Engineer: The binder covers a patch of strands, loops and one helix face on a DUF1797 family protein from Bacillaceae.

The target sequence is: MEFAKIRHLAEELKEVPYIGSDVTHVFKLEDRKLLSLKYSRDLKLFQVTRIEGQIVTDYTQAEQAAAEIQYVLESYSEK

The starting nanobody is: QVQLVETGGGLVQPGGSLRLSCTASGFTFSDYAMNWVRQAPGKGLEWLSGISGDSSIISYADSVKGRFTISRDNAKNTLYLQMNSLQPDDTAVYFCARSKGPGRYPNPGAFDYWGQGTQVTVSS

Predicted complex (target, then binder):
């Protein structure tokens, strides 16, 4: 998945045009859930969760979150 | 011509479950991300969940995460929403919506075609 598309996906999370709550994206390879991405409006941070290890990393910038997501997806896709 | 037709709505008691279906025609279904959106009486539209064409990205509004499950069957051109633990404030018309542009991931703000909707009523 291209970096530019992942960054755009992250930026869209800051906008919630259909009111309700924060939005979480879950990224899968085959049947395996690899990571999730959320923008927390309370914390004003992107939260990337590596699901396998339950490791959450916070980022202030969409580009930083997108870079981690791209790195993880590419690491699994190469194998 | 693009068509989206929702079915499976109805009356259900609090705590109950329903499964909605959306049958698509007039386009290459697997090329598009698909979404569920609802509108409660007297309220605006609320995006609930979306799924990419190949199901590699699944998205939920946190308000329904854990209770609702989106899925698709591309061989049947059908989108599904399994709704569990329904409560009175889930009462709404539920719409199937296609994400704008082929190959797009789920996007709560960019839809080009909608179904007619199916009514879900949760009441004791």
């Amino acid at each position: 998945m291209e970096f530019a598309k992942i960054r755009h996906l992250a930026e869209e999370l800051k906008e919630v045009p259909y009111i309700g709550s924060d939005v979480t994206h879950v990224f899968k390879l085959e049947d395996r859930k690899l990571l999730s991405l959320k923008y927390s409006r309370d914390l004003k941070l992107f939260q990337v969760t590596r699901i396998e290890g339950q490791i959450v990393t916070d980022y202030t910038q969409a580009e930083q979150a997108a870079a981690e997501i791209q790195y993880v997806l590419e690491s699994y896709s190469e194998k | 011509q693009v068509q989206l037709v929702e079915t499976g709505g109805g009356l259900v008691q609090p705590g109950g479950s329903l499964r909605l279906s959306c049958t698509a025609s007039g386009f290459t279904f697997s090329d598009y991300a698909m979404n569920w959106v609802r509108q409660a009486p007297g309220k605006g539209l609320e995006w609930l969940s979306g799924i990419s064409g190949d199901s590699s990205i699944i998205s939920y509004a946190d308000s329904v995460k854990g209770r609702f499950t989106i899925s698709r069957d591309n061989a049947k051109n059908t989108l599904y929403l399994q709704m569990n633990s329904l409560q009175p404030d889930d009462t709404a018309v539920y719409f199937c919506a296609r994400s704008k542009g082929p190959g797009r991931y789920p996007n709560p703000g960019a839809f080009d075609y909608w179904g007619q909707g199916t009514q879900v009523t949760v009441s004791s």

How do they meet?

Analyst: Every structure and outcome here is computed, and none comes from a binding measurement. Numbering runs sequentially along each chain. The binder's CDR2 and adjoining framework form backbone hydrogen bonds with target Thr24, Val26 and Lys28, while CDR3 reaches the target's helix and Tyr18. Each step makes substitutions in the best binder so far, the reference, and is compared with it.

Engineer: Binder Ser56 makes a backbone hydrogen bond with target Lys28, and binder Tyr105 rests against target Met1, Lys5 and Leu9. Does Ser56Gln + Tyr105Met improve binding, or is it a liability?

Analyst: Neither; it's predicted to be neutral, so the start remains the reference. Both positions keep their contacts and Gln56 adds target Met1, but binder Trp47 leaves target Tyr18 and binder Ser63 loses its bond to target Ser21. Gains and losses may cancel.

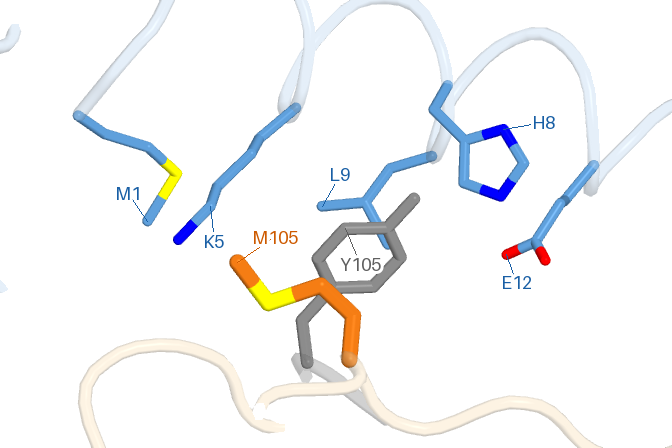
Tyr105Met, with the old side chain gray, the new one orange, and target Met1, Lys5, His8, Leu9 and Glu12 blue. Dashes in these pictures mark polar contacts in a single prediction; the discussion ignores those that don't recur across predictions.

Engineer: Binder Ile57 sits against target Met1 and Phe27. Does Ile57Met reduce binding?

Analyst: Yes, it reduces predicted binding, and we keep Ile57. The variant can't be placed reliably. Perhaps flexible methionine fits this hydrophobic patch less well than a compact, branched side chain.

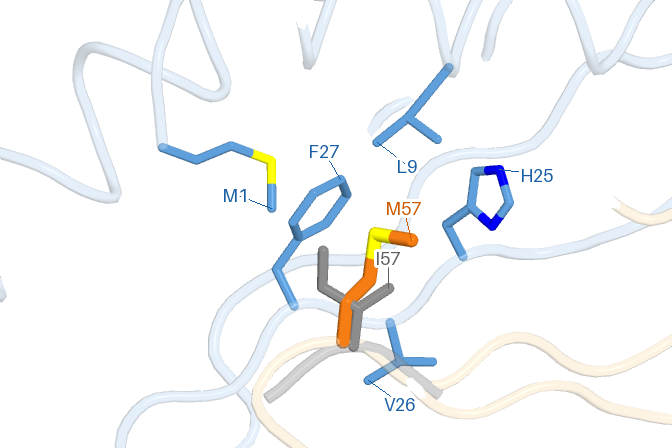
Ile57Met beside target Met1, His25 and Phe27.

Engineer: I'm worried Ser56Asp might wreck binding, given serine's backbone bond to target Lys28. Should I be?

Analyst: No, it seems to leave predicted binding alone, and the reference stands. The bond survives, as it needs no side chain, and the aspartate forms no salt bridge with that lysine.

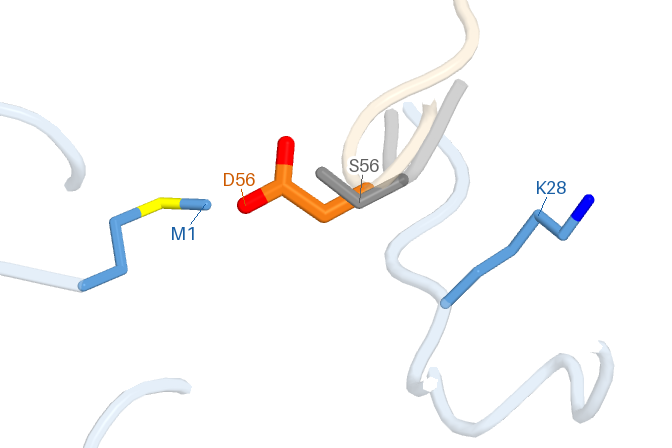
Ser56Asp with target Met1 and Lys28.

Engineer: Gly103, in CDR3, has no lasting contact with the target. True or false: Gly103Asp would outperform the reference.

Analyst: True, it's predicted to bind better, and it becomes the reference. Asp103 has no lasting contact either, so the contacts don't explain the gain. Attraction to the positive target Lys5 nearby is one possibility.

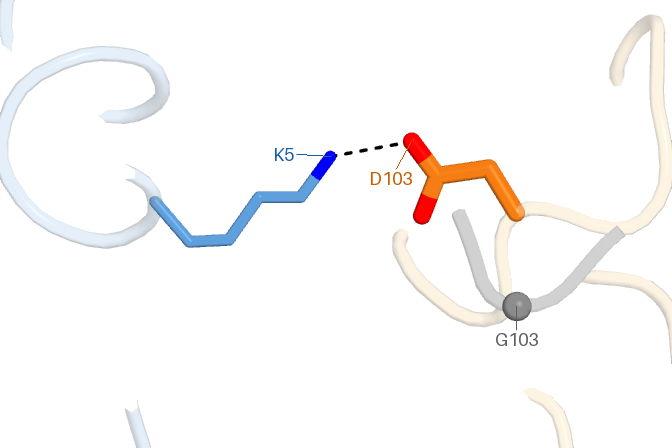
Gly103Asp with target Lys5.

Engineer: Binder Ser56 bonds to target Lys28, and Phe111 in CDR3 leans on target Tyr18. Describe the predicted binding consequence of Ser56Gly + Phe111Asp.

Analyst: None. The reference is unchanged. Gly56 keeps the backbone bond, and Asp111 hydrogen-bonds to target Tyr18. Binder Leu45 gains a backbone bond with target Ile19, and binder Glu46 meets target Gly20. These may offset the lost aromatic packing.

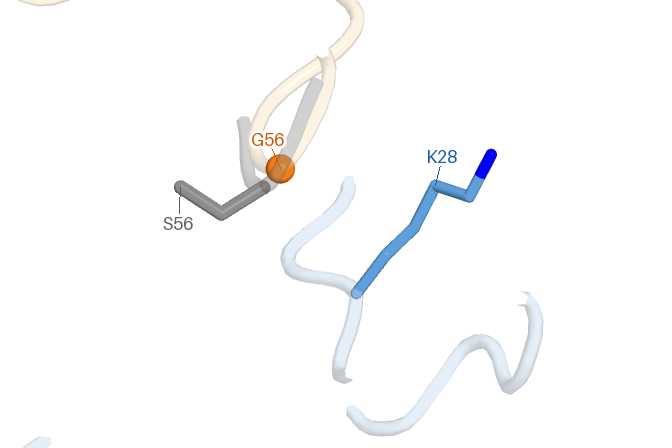
Ser56Gly with target Lys28.

Engineer: Ser59, in CDR2, touches and hydrogen-bonds to target His25, while binder Ser56 pairs with target Lys28. Sort Ser56Phe + Ser59Gln into one of three bins: stronger binder, weaker binder, or no change.

Analyst: Weaker binder, by a wide predicted margin, so both are dropped. No dependable pose emerges. Either larger side chain might disturb the pairing with the target strand, but this step can't apportion the blame.

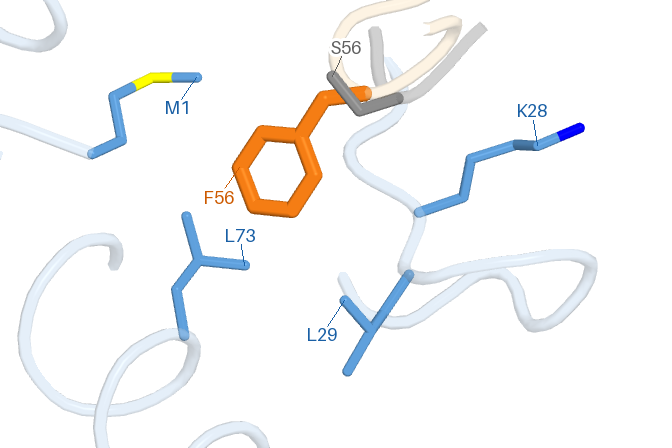
Ser56Phe among target Met1, Lys28, Leu29 and Leu73.

Engineer: Binder Ser59 bonds to target His25, and binder Tyr105 lies against the target's helix. Does Ser59Ile + Tyr105Trp improve binding, or is it a liability?

Analyst: It's a severe liability in the prediction, and neither is kept. The binder's placement is uncertain. Isoleucine lacks serine's hydroxyl and tryptophan needs more room than tyrosine, so either could be responsible.

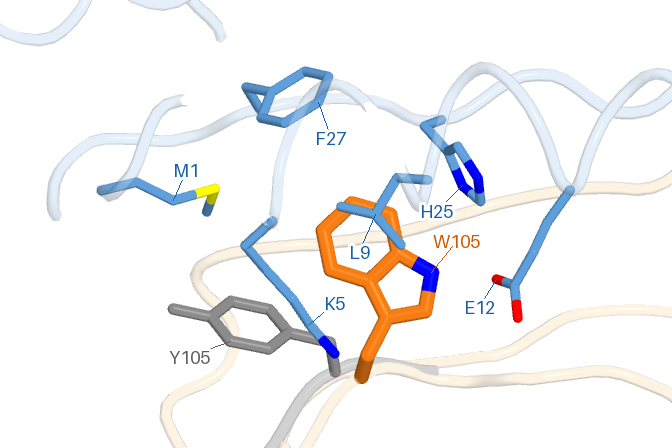
Tyr105Trp, with the variant laid onto the earlier design's pose, near target Met1, Lys5, Leu9 and Glu12.

Engineer: Does Ser56Tyr alone, at the position bonded to target Lys28's backbone, reduce binding?

Analyst: Yes, modelled binding falls, so serine stays. There is no trustworthy pose to inspect. Since variants carrying glutamine, aspartate or glycine here hold up, a bulky, rigid ring is the likely problem.

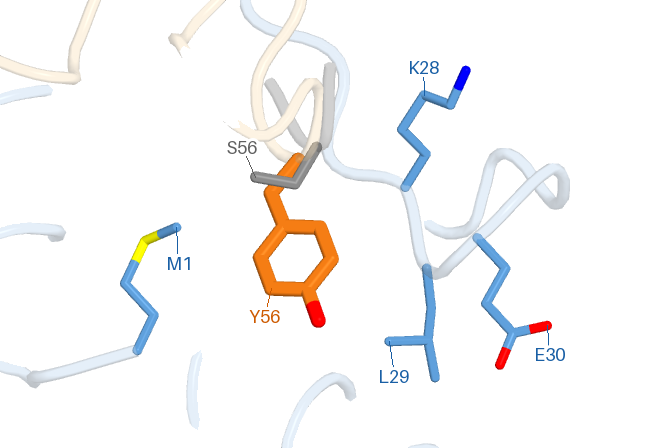
Ser56Tyr with target Met1, Lys28, Leu29 and Glu30.

Engineer: Ile58, in CDR2, shares a backbone bond with target Val26 and rests on target Lys28. Gly109, in CDR3, grazes target Tyr18. Should I worry that Ile58Leu + Gly109Phe might wreck binding?

Analyst: No, the pair is expected to enhance it, and both enter the reference. Leu58 keeps isoleucine's contacts and Phe109 brushes target Glu15, Val16 and Pro17, although binder Ser59 retains only its hydrogen bond to target His25. A better leucine fit or the ring's added surface could help, but their effects can't be separated.

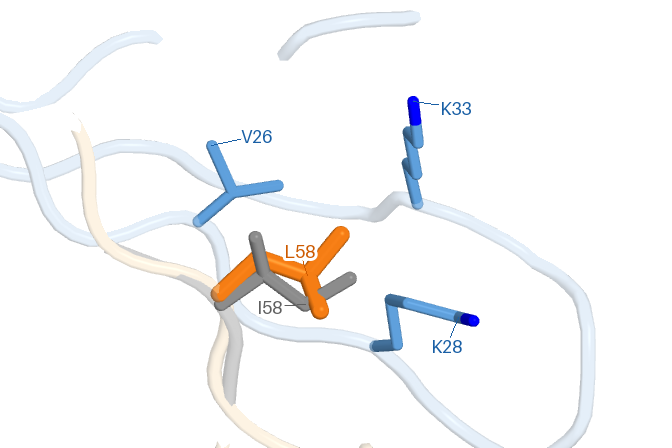
Ile58Leu with target Val26, Lys28 and Lys33.

Engineer: Binder Ile57 now nestles against target Met1, His25 and Phe27. True or false: Ile57Tyr would outperform the reference.

Analyst: False, it's predicted to underperform badly and is discarded. It has no reliable pose, but a large ring with a polar tip plausibly overfills this hydrophobic spot.

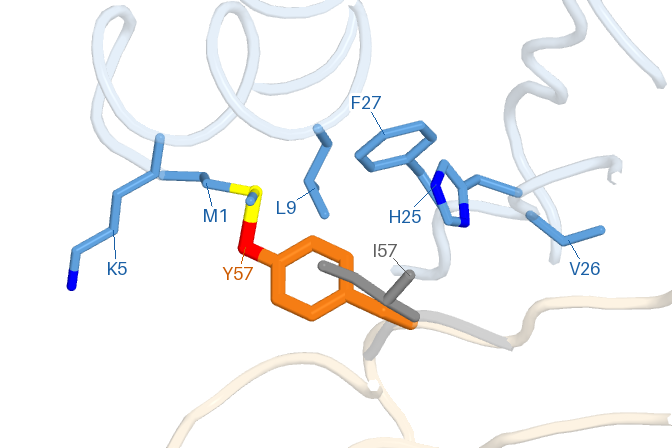
Ile57Tyr near target Met1, Leu9, His25 and Phe27.

Engineer: Starting from those same isoleucine contacts, give me a verdict on the predicted effect of Ile57Leu on binding.

Analyst: None. Isoleucine stays. Leu57 holds target His25 and Phe27 and trades Met1 for Leu9. Binder Tyr105 loses that leucine, while binder Asp103 gains a salt bridge with target Lys5. A branched hydrophobic residue of this size seems to be what fits.

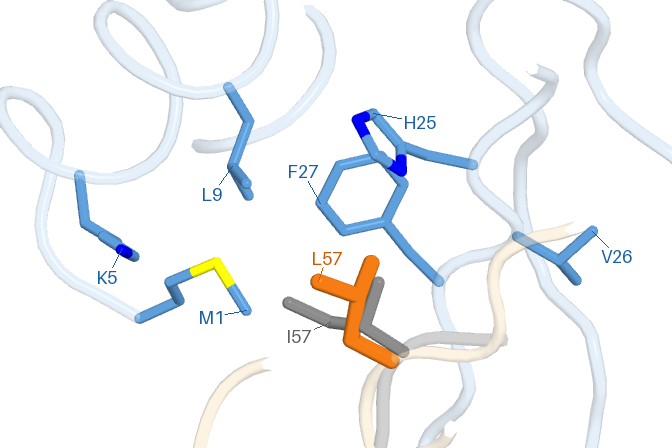
Ile57Leu near target Met1, Leu9, His25 and Phe27.

Engineer: Binder Ser56 still bonds to target Lys28 through its backbone. Where does Ser56Met belong: stronger, weaker, or no change?

Analyst: No change in computed binding, or in the reference. The bond persists, and binder Tyr60 picks up target Val26. Methionine adds no contact itself, and can probably bend aside where a ring cannot.

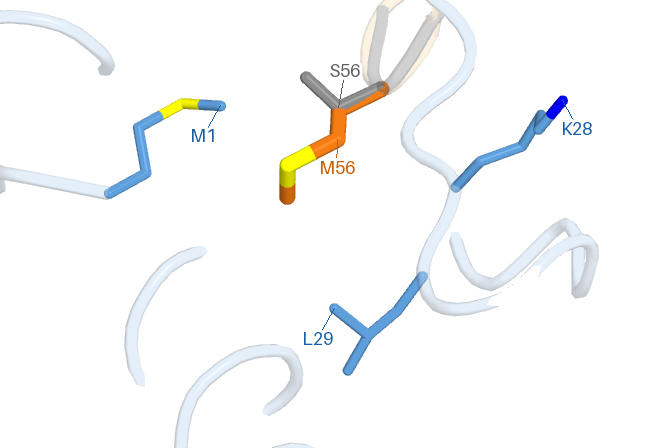
Ser56Met with target Met1, Lys28 and Leu29.

Engineer: Pro108, in CDR3, lies against target Tyr18. Does Pro108Ile improve binding, or is it a liability?

Analyst: It improves predicted binding and is carried forward. Ile108 contacts target Val23 instead. Binder Asp103 forms a salt bridge with target Lys5 and binder Phe109 meets target Glu12, while binder Tyr105 leaves target Leu9. Isoleucine suits a valine neighbour, and removing proline may let the loop settle differently.

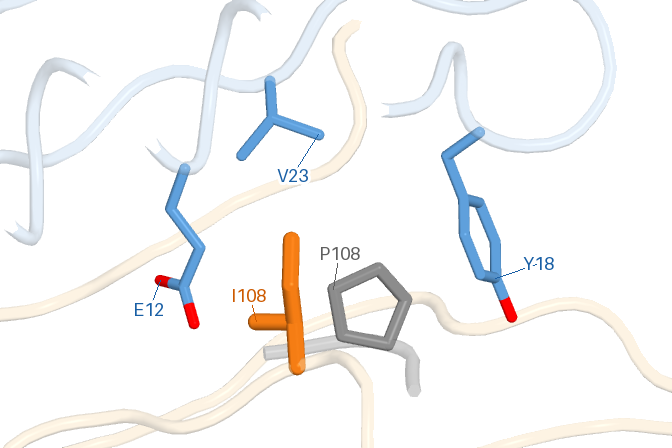
Pro108Ile with target Glu12, Tyr18 and Val23.

Engineer: Arg104, also in CDR3, makes no consistent target contact. Does Arg104Pro reduce binding?

Analyst: No, it increases modelled binding, giving a new reference. Pro104 only skims target Leu9 and His25, but its neighbours shift. Binder Asp103 now presses against target Lys5, and binder Tyr105 exchanges target Met1 and Lys5 for Glu12, which binder Phe109 releases. Proline may stiffen a useful loop shape, and losing a positive charge near target Lys5 may also help.

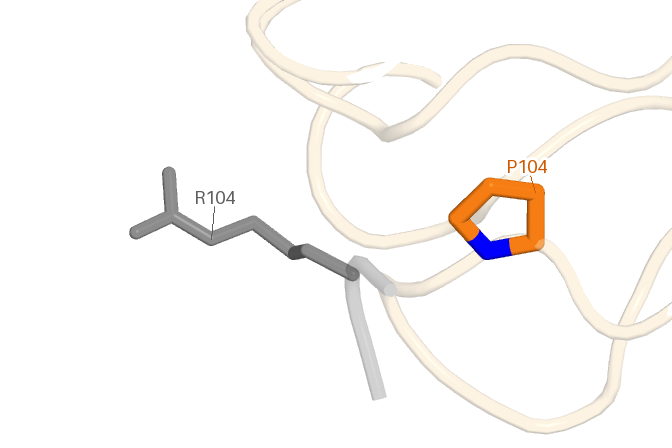
Arg104Pro, with the old binder laid onto the new pose and no target residue close enough to draw.

Engineer: Binder Leu58 bonds to target Val26's backbone and lies along target Lys28. I'm worried Leu58Gln might wreck binding. Should I be?

Analyst: Yes, binding is predicted to worsen, so leucine stays. Gln58 keeps both contacts. Binder Ser59 regains packing against target His25, but binder Asp62 loses its bond to target Ser21. A polar amide is probably a poorer partner for the hydrocarbon stretch of the lysine.

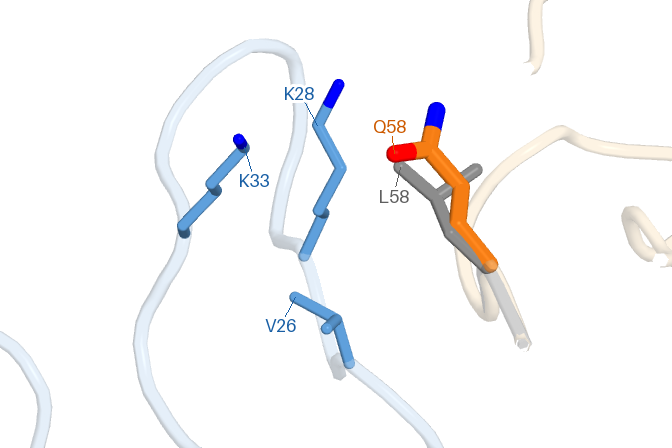
Leu58Gln with target Val26, Lys28 and Lys33.

Engineer: Binder Asp103 touches target Lys5 and forms a salt bridge with it, and binder Pro104 grazes target Leu9 and His25. True or false: Asp103Asn + Pro104Gly would outperform the reference.

Analyst: False, predicted binding is far weaker, and the reference stands. Asn103 only brushes the lysine, and Gly104 has no stable contact. Binder Tyr105 swaps target Glu12 for Lys5, while binder Phe109 meets target Glu12 and Glu15. The lost salt bridge and a looser loop could each contribute.

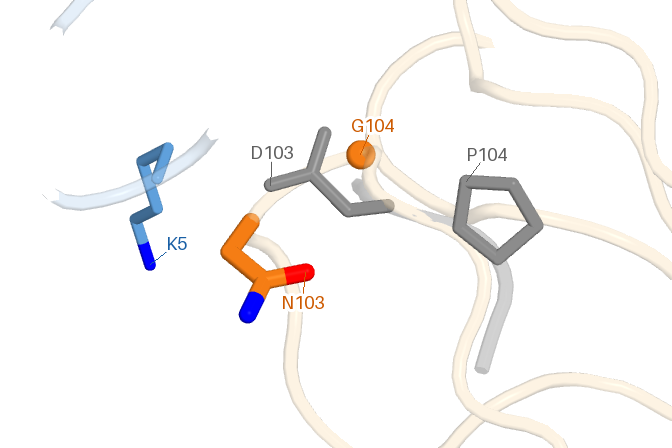
Asp103Asn + Pro104Gly near target Lys5, with the old binder laid onto the new pose.

Engineer: Binder Ser59 hydrogen-bonds to target His25, and Pro106, in CDR3, sits on target Val23. Sort Ser59Gly + Pro106Tyr: stronger, weaker, or no change.

Analyst: Weaker, according to the prediction, so neither is adopted. Gly59 merely skims target Thr24 and His25. Tyr106 bonds to target Ala4's backbone and contacts target Lys5 and His8. Binder Leu45 gains target Tyr18 and Ile19, and binder Ser63 bonds to target Ser21. However, binder Asp103 and Tyr105 lose their packing against target Lys5 and Glu12, respectively. The missing hydroxyl or a rearranged loop may outweigh the additions.

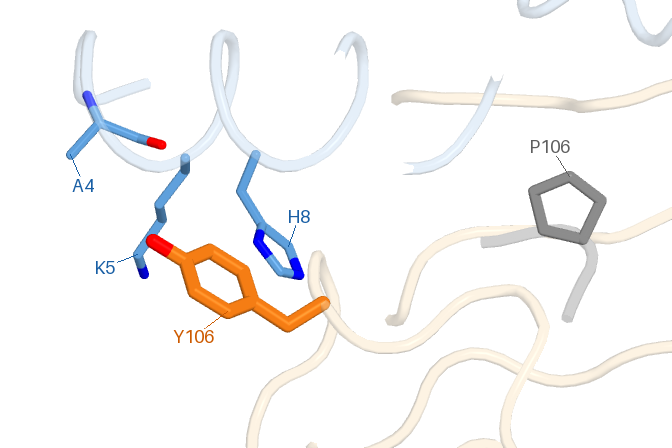
Pro106Tyr near target Ala4, Lys5 and His8, with the old binder laid onto the new pose.

Engineer: Which design comes out best overall?

Analyst: The one carrying Ile58Leu + Gly103Asp + Arg104Pro + Pro108Ile + Gly109Phe. It is predicted to bind far better than the start, with a confidently modelled interface.

Its sequence is: QVQLVETGGGLVQPGGSLRLSCTASGFTFSDYAMNWVRQAPGKGLEWLSGISGDSSILSYADSVKGRFTISRDNAKNTLYLQMNSLQPDDTAVYFCARSKGPDPYPNIFAFDYWGQGTQVTVSS

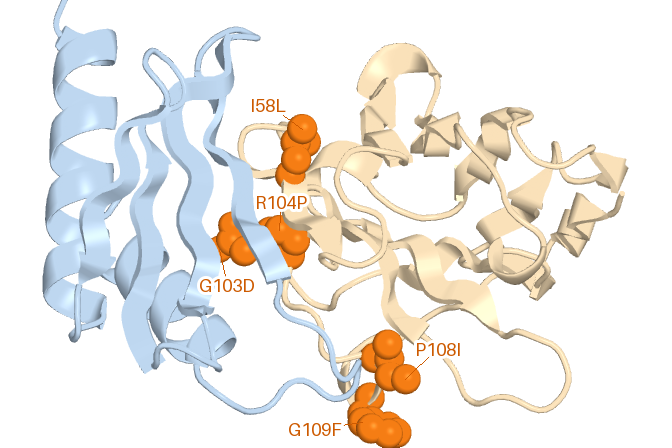
The whole final complex, with the target pale blue, the binder pale orange and side chains that differ from the start as orange spheres.

Engineer: What does this target want from a binder?

Analyst: The predictions favor backbone pairing of binder positions 56, 58 and 60 with target Lys28, Val26 and Thr24. Position 56 tolerates small or flexible residues. Position 57 prefers isoleucine or leucine against target His25 and Phe27, and 58 does better with leucine than glutamine. Serine looks safest at 59, though it is only ever replaced alongside another substitution. In the framework, binder Asp62 bonds to target Ser21, Asp22 and Thr24 and forms a salt bridge with target Lys38, but no step tests it.

In CDR3, they favor aspartate at 103 facing target Lys5, proline at 104 and isoleucine at 108, the latter two perhaps for loop shape. Binder Tyr105 covers target His8, Leu9 and Glu12, while binder Pro106 and Trp47 cover target Val23. Binder Phe109 is supported only together with Leu58.

They argue against aromatic rings at binder positions 56 and 57, methionine at 57, and giving up Asp103 and Pro104 together. Extra contacts alone don't ensure better predicted binding.